Side-chain changes in a minibinder against hemerythrin

The target is hemerythrin from Pseudomonadota, or possibly one domain of it.

Target sequence: MAGLEWSDALSVGVEEIDEDHKKLVGMLNELDVAVAAGHGTEVVGDILESLFSYTAWHFRHEERLMQTYGDPKFLDHKAEHEHLIASAEQFQQQYTDGSLDVAEDLLPFLKQWLTTHILGTDKTTGTFLVREME

Starting binder: SRRSEEALEVLRRMLRAMIEILREALEEVEERGGGEDGPEEAQRVIDMMPFMLIILFIVYRKLMQ

Predicted complex (target, then binder):
């Protein structure tokens, strides 16, 4: 029960896009297996670099498909990709500046980002998530 | 080396936590039964993977400096 399994619940209805997503799942599991097996930083680093390169390609591939087929959600989807990258850049700045400690802050940051992103509440009532601390 | 071992341990903890978060999110999507918003919820869970991988890569690069 260590890895993520593809489920038809993850399908977005477009075969070419679903295949990209299945590959992401597979690559994430490959990384998990390599780390759990105690592989060194060279092997783990090679996998991470491949994954990082693939995510950039995947975002562009998805956008190209949507644009080519005239998907009415193209602009919204592209904006979501830009939002994800901006969030990662914010994390990088806070982490590099020392204002965010990985051991203490990363998981709360990811959990908050996930809750907001999954629920979609920052578009309509996003301020209520900030006050959950009370 | 000790730094490499510490870096791998941080990555291991991060990756394990990220996978658990993803599994919980997928279970939430499946439990809602894929109503009208099912495909959009699935897409949002899927987008977590690229985001988390970018974060993991940023941390990896910093730790290996």

All structures and changes in binding described here are computed predictions, not measurements.

Round 1. L11M/D47Q changes binder L11, which grazes target V44 and L48, and D47, which lies near the like charge of target E62. The pair comes out behind the starting design in the prediction and is dropped. M11 rests against target L48, Q47 only brushes target H21 and E62, and binder E30 loses its hydrogen bond to target S7. Removing an apparent repulsion is not enough here, though either change could be responsible.

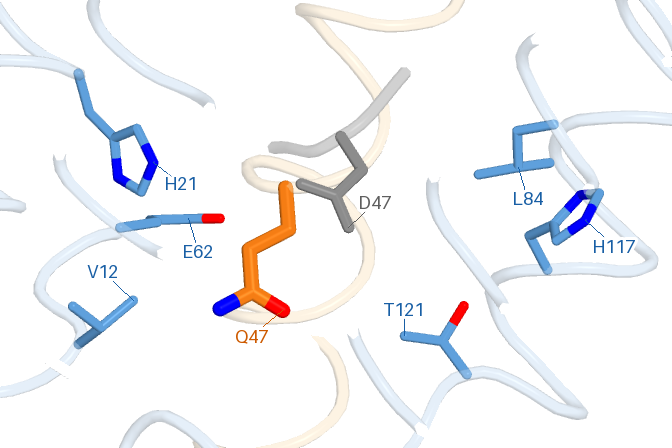
D47Q near target H21, E62 and H117, with the old side chain gray, the new one orange and target residues blue. Dashes in these pictures mark polar contacts in a single prediction; the text goes by what most predictions agree on, which may be fewer bonds.

Round 2. E40K reverses the charge of a residue in the binder's second helix that forms a salt bridge with target K73. The prediction is about level, and the starting design stays. K40 finds no steady partner, which suggests that the bridge contributes little.

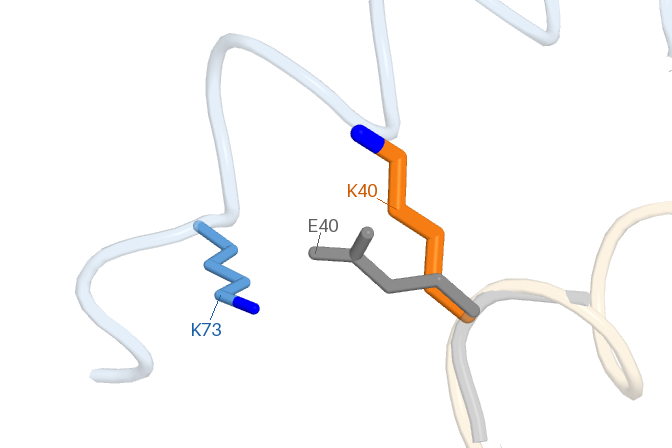
E40K with target K73.

Round 3. L11I alone replaces the first-helix leucine that grazes target V44 and L48. It comes out ahead in the prediction and becomes the running best. I11, branched closer to the backbone, makes only light contact with target V35, so the contacts do not explain the gain.

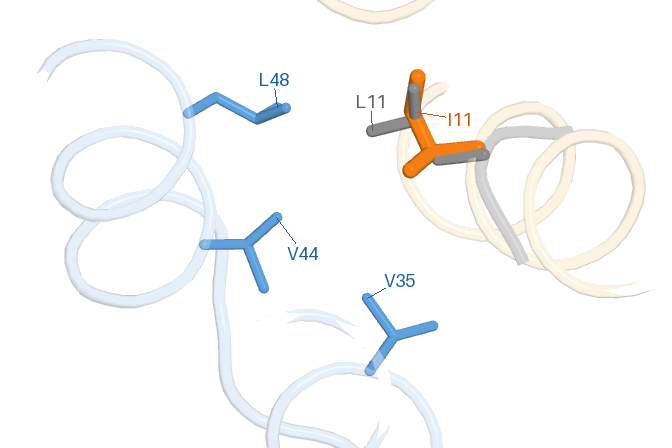
L11I with target V35, V44 and L48.

Round 4. L53I/F57L alters the second helix, where L53 lies against target L51 and T55, and F57 against target L48, E49 and F52. The prediction puts the pair ahead, and both changes are kept. I53 retains target L51, L57 keeps the ring's partners, and binder R61 gains a salt bridge with target E49. The new shapes may let the helix settle more favorably, but their effects cannot be separated.

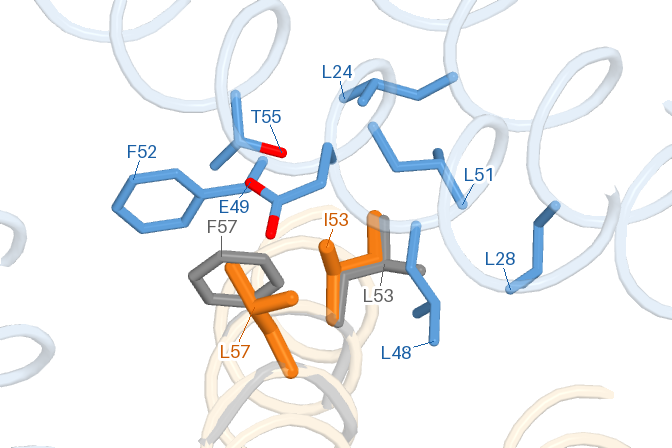
L53I/F57L among target L48, E49, L51, F52 and T55.

Round 5. I11L/D47I/I55V/Y60E spans both helices. Binder I11 brushes target V35, D47 brushes target L84, W113 and H117, and I55 meets target A88 and F91. Binder Y60 covers target G45 and L48 and hydrogen-bonds to the backbone of target T41. The variant comes out far behind in the prediction and is discarded. It cannot be placed reliably on the target, so its contacts are unknown. Putting a charge where the tyrosine covered nonpolar surface is one plausible cause among several.

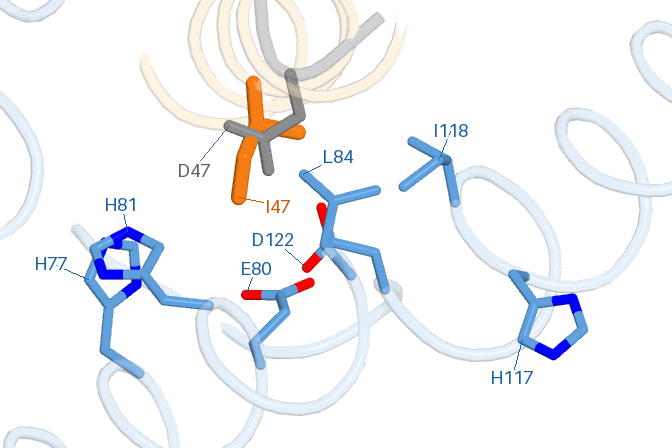
D47I with target E80, L84 and H117.

Round 6. L15F enlarges a first-helix residue seated against target L28, L31 and D32. This change falls behind in the prediction, and leucine stays. F15 has the same partners, but binder I19 loses target G3 and D32, and binder L26 loses target S7. The ring probably displaces its neighbors along the helix.

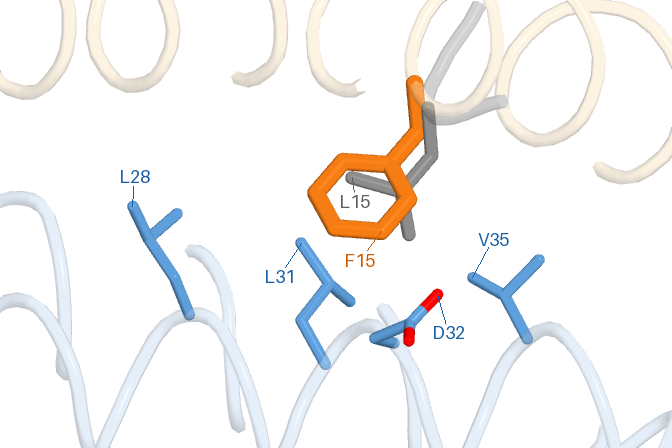
L15F beside target L28, L31, D32 and V35.

Round 7. E28N removes the charge from a first-helix residue that pairs with target R131. Predicted binding is about the same, and the change is not kept. N28 has no lasting contact, and the bridge from binder E40 to target K73 also disappears. These ion pairs seem dispensable, perhaps because water competes well for their charges.

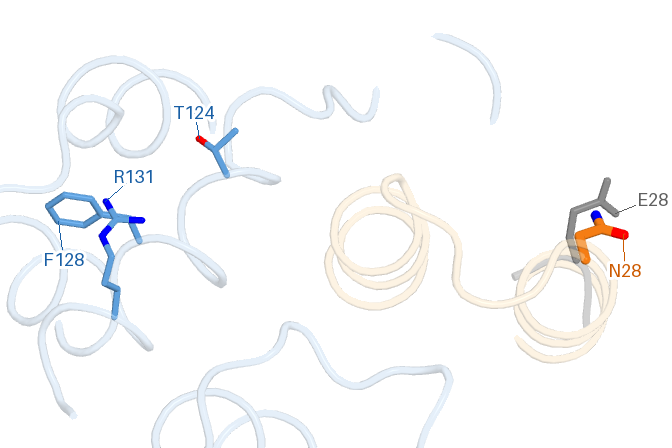
E28N with target T124, F128 and R131.

Round 8. R61H replaces the binder arginine that bridges to target E49. The variant draws level in the prediction, leaving the running best in place. H61 hydrogen-bonds to the same glutamate, while binder R16 gains a salt bridge with target D32. The new polar contacts may offset the lost one.

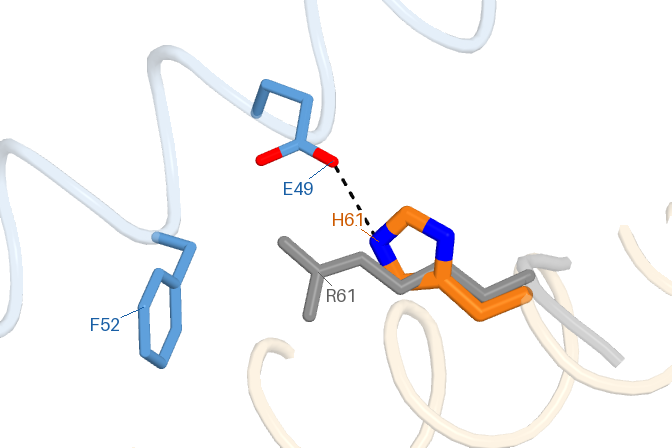
R61H with target E49 and F52.

Round 9. R12K/F51A/L57Y/V59T includes binder F51, which nestles among target L84, S87, A88, F109, L110 and W113. Of the others, R12 touches target V35, L57 target L48, E49 and F52, and V59 target F91 and Y95. The set comes out about even in the prediction and is not adopted. A51 reaches only target L84 and I118, and T59 just brushes target Q92. K12 and Y57 keep the old partners, with Y57 adding a hydrogen bond to target E49. Either the ring at binder position 51 matters less than its contacts suggest, or gains elsewhere mask its loss.

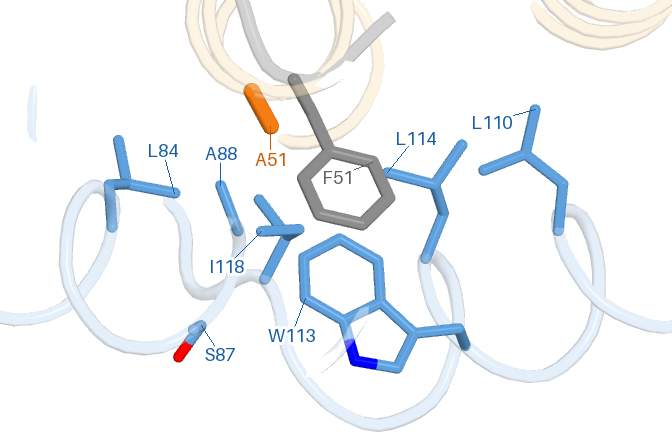
F51A among target L84, L110, W113 and I118.

Round 10. M14R/F51L changes that same phenylalanine along with binder M14, which lies on target V102 and L106. The prediction places the pair far behind, and neither change is kept. L51 still meets target L84, L110 and W113 and adds target L114, but R14 hydrogen-bonds to the backbone of target E132, M133 and E134, at the chain's end. Binder I58 and V59 lose target F91. Since alanine at position 51 is tolerated in round 9, suspicion falls on introducing a charge at the nonpolar site of position 14, although no variant isolates it.

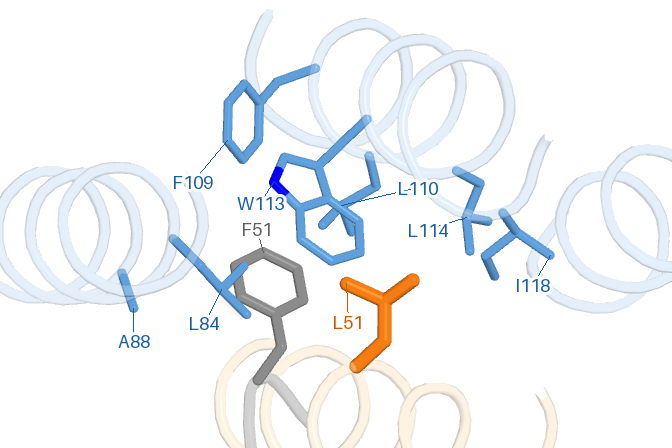
F51L among target L84, L110, W113 and L114.

Round 11. In L26M/E41L/L57Y/I58F, binder L26 starts against target S7 and L10, and E41 has no steady partner. Binder L57 touches target L48, E49 and F52, and I58 touches target A88, F91 and Q92. Together they come out ahead in the prediction and are carried forward. M26 lies on target L4 and L10, L41 grazes target I118, Y57 adds its hydrogen bond to target E49, and F58 spreads over target F52, A88, E89 and Q92. Aromatic packing around target F52 may help, but Y57 also appears in the level result of round 9, and the credit belongs to the set.

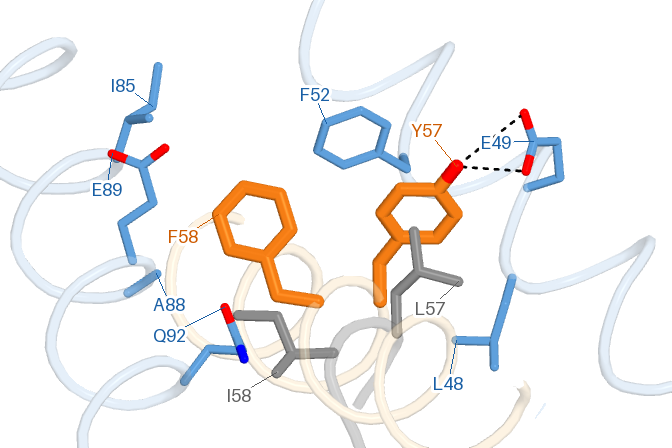
L57Y/I58F with target E49, F52, A88, E89 and Q92.

Round 12. M18F/D47E/P50M/R61K changes binder M18, on target L106 and L110, and P50, on target F59. Binder D47 now sits near the like charge of target E80, and R61 only brushes target E49. This variant moves ahead in the prediction and becomes the running best. F18 adds target L107, M50 adds target L24 and T55, and K61 forms a salt bridge with target E49, while E47 remains near target E80. Fuller nonpolar packing is a likely contributor, and replacing proline restores a backbone hydrogen-bond donor to the helix, though neither effect is tested alone.

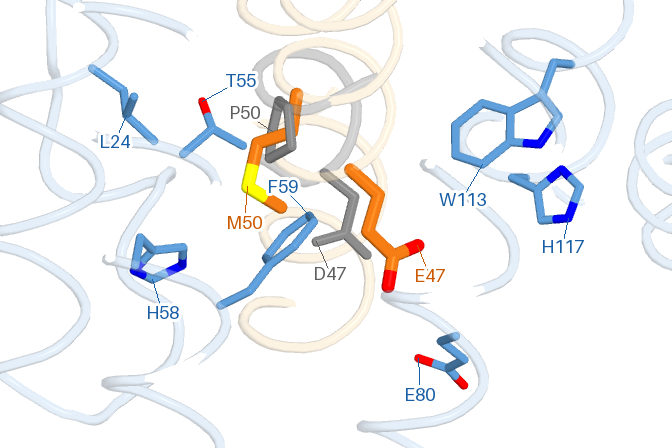
D47E/P50M with target L24, T55, F59 and E80.

Round 13. R44A/I55F shortens binder R44, which lies along target W113 and H117, and enlarges I55, which meets target A88, F91 and L106. The prediction hardly moves, so the running best stands. The backbone of A44 hydrogen-bonds to target W113, and F55 contacts target F91, Q92 and L106, while binder Y57 loses target L48. Packing appears to be redistributed without net benefit.

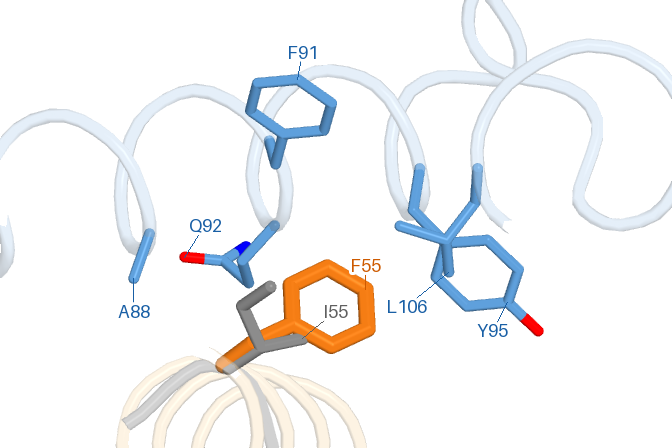
I55F with target A88, F91, Q92 and L106.

Round 14. E24G/L41N replaces binder E24, which touches target L114, and L41, which touches target I118. The pair finishes level in the prediction and is left aside. G24 has no steady contact and N41 only skims target H117 and I118, but binder A25 takes up target L114. Neither original side chain seems essential.

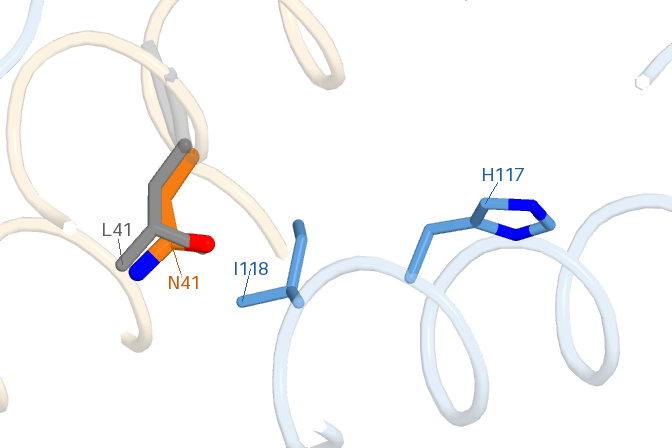
L41N beside target H117 and I118.

Round 15. V10M/E24L/R32V/A42K alters binder V10, E24 and A42, which rest on target Y95, L114 and L10 respectively, and R32, which hydrogen-bonds to the backbone of target I118 and L119. In the prediction the set comes out behind, and it is dropped. M10 shifts to target V102, L24 grazes target T125, and V32 has no steady partner. K42 keeps target L10 and hydrogen-bonds to the backbone of target A9 and S11. Those bonds may not repay the loss of the arginine's, or the loss of binder F18 from target L106 and binder I21 from target L110 and K111.

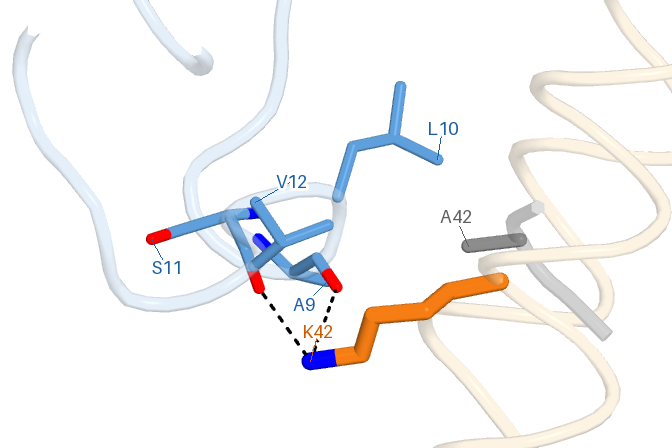
A42K with target A9, L10, S11 and V12.

Round 16. K62D reverses a charge near the binder's end, where the lysine leans on target Q92 and T96. It comes out neither ahead nor behind in the prediction and is not retained. D62 keeps both partners and adds a hydrogen bond to target T96, suggesting that this uncharged polar patch accepts either sign.

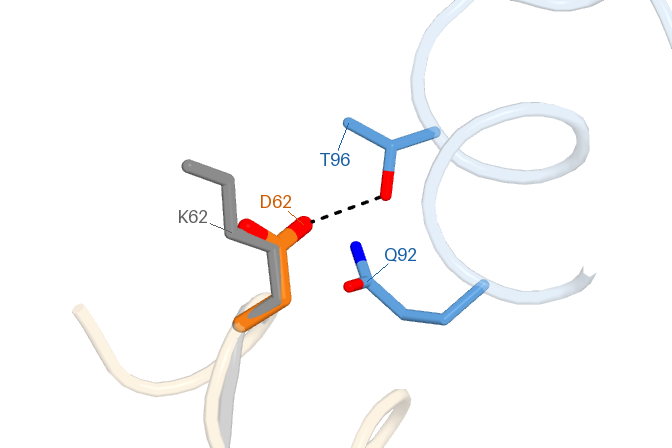
K62D with target Q92 and T96.

The best design overall is that of round 12, which comes out far ahead of the start in the prediction and has a confidently modelled interface. It carries L11I/M18F/L26M/E41L/D47E/P50M/L53I/F57Y/I58F/R61K.

Final binder: SRRSEEALEVIRRMLRAFIEILREAMEEVEERGGGEDGPELAQRVIEMMMFMIIILYFVYKKLMQ

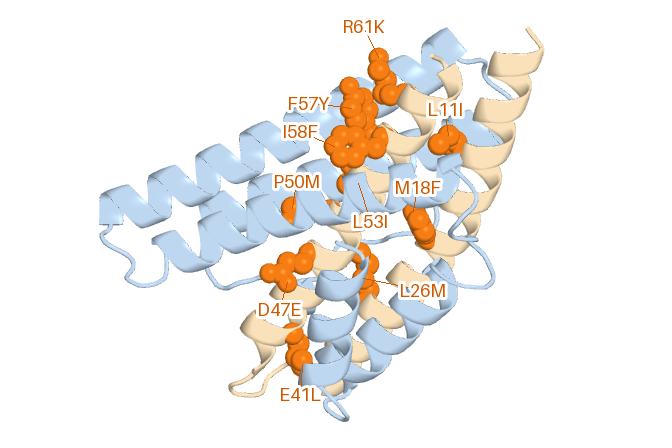
The final complex, with the target pale blue, the binder pale orange and side chains that differ from the start as orange spheres.

The predictions favor a binder that presents a long nonpolar surface on two helices. On the first, they favor isoleucine at position 11, the only gain traced to a single change, and leucine over phenylalanine at 15, beside target L31 and D32. Binder M14 and F18 cover the target's nonpolar stretch from V102 to L110, and binder M26 covers target L4 and L10. On the second helix, the favored combinations place methionine at 50 against target L24, T55 and F59, isoleucine at 53 against target L51, and aromatic rings at 57 and 58 around target F52. Binder Y57 and K61 give target E49 polar partners.

The predictions disfavor sets that put a charge at binder position 14 or 60, remove the acid at 47, or give up R32 and its bonds to the target backbone, though each warning rests on changes made in company. They are largely indifferent to the salt bridges at binder positions 28 and 40 and to the sign of the charge at 62. Overall, they appear to reward nonpolar side chains that fit their sites more than added bulk or extra polar bonds alone.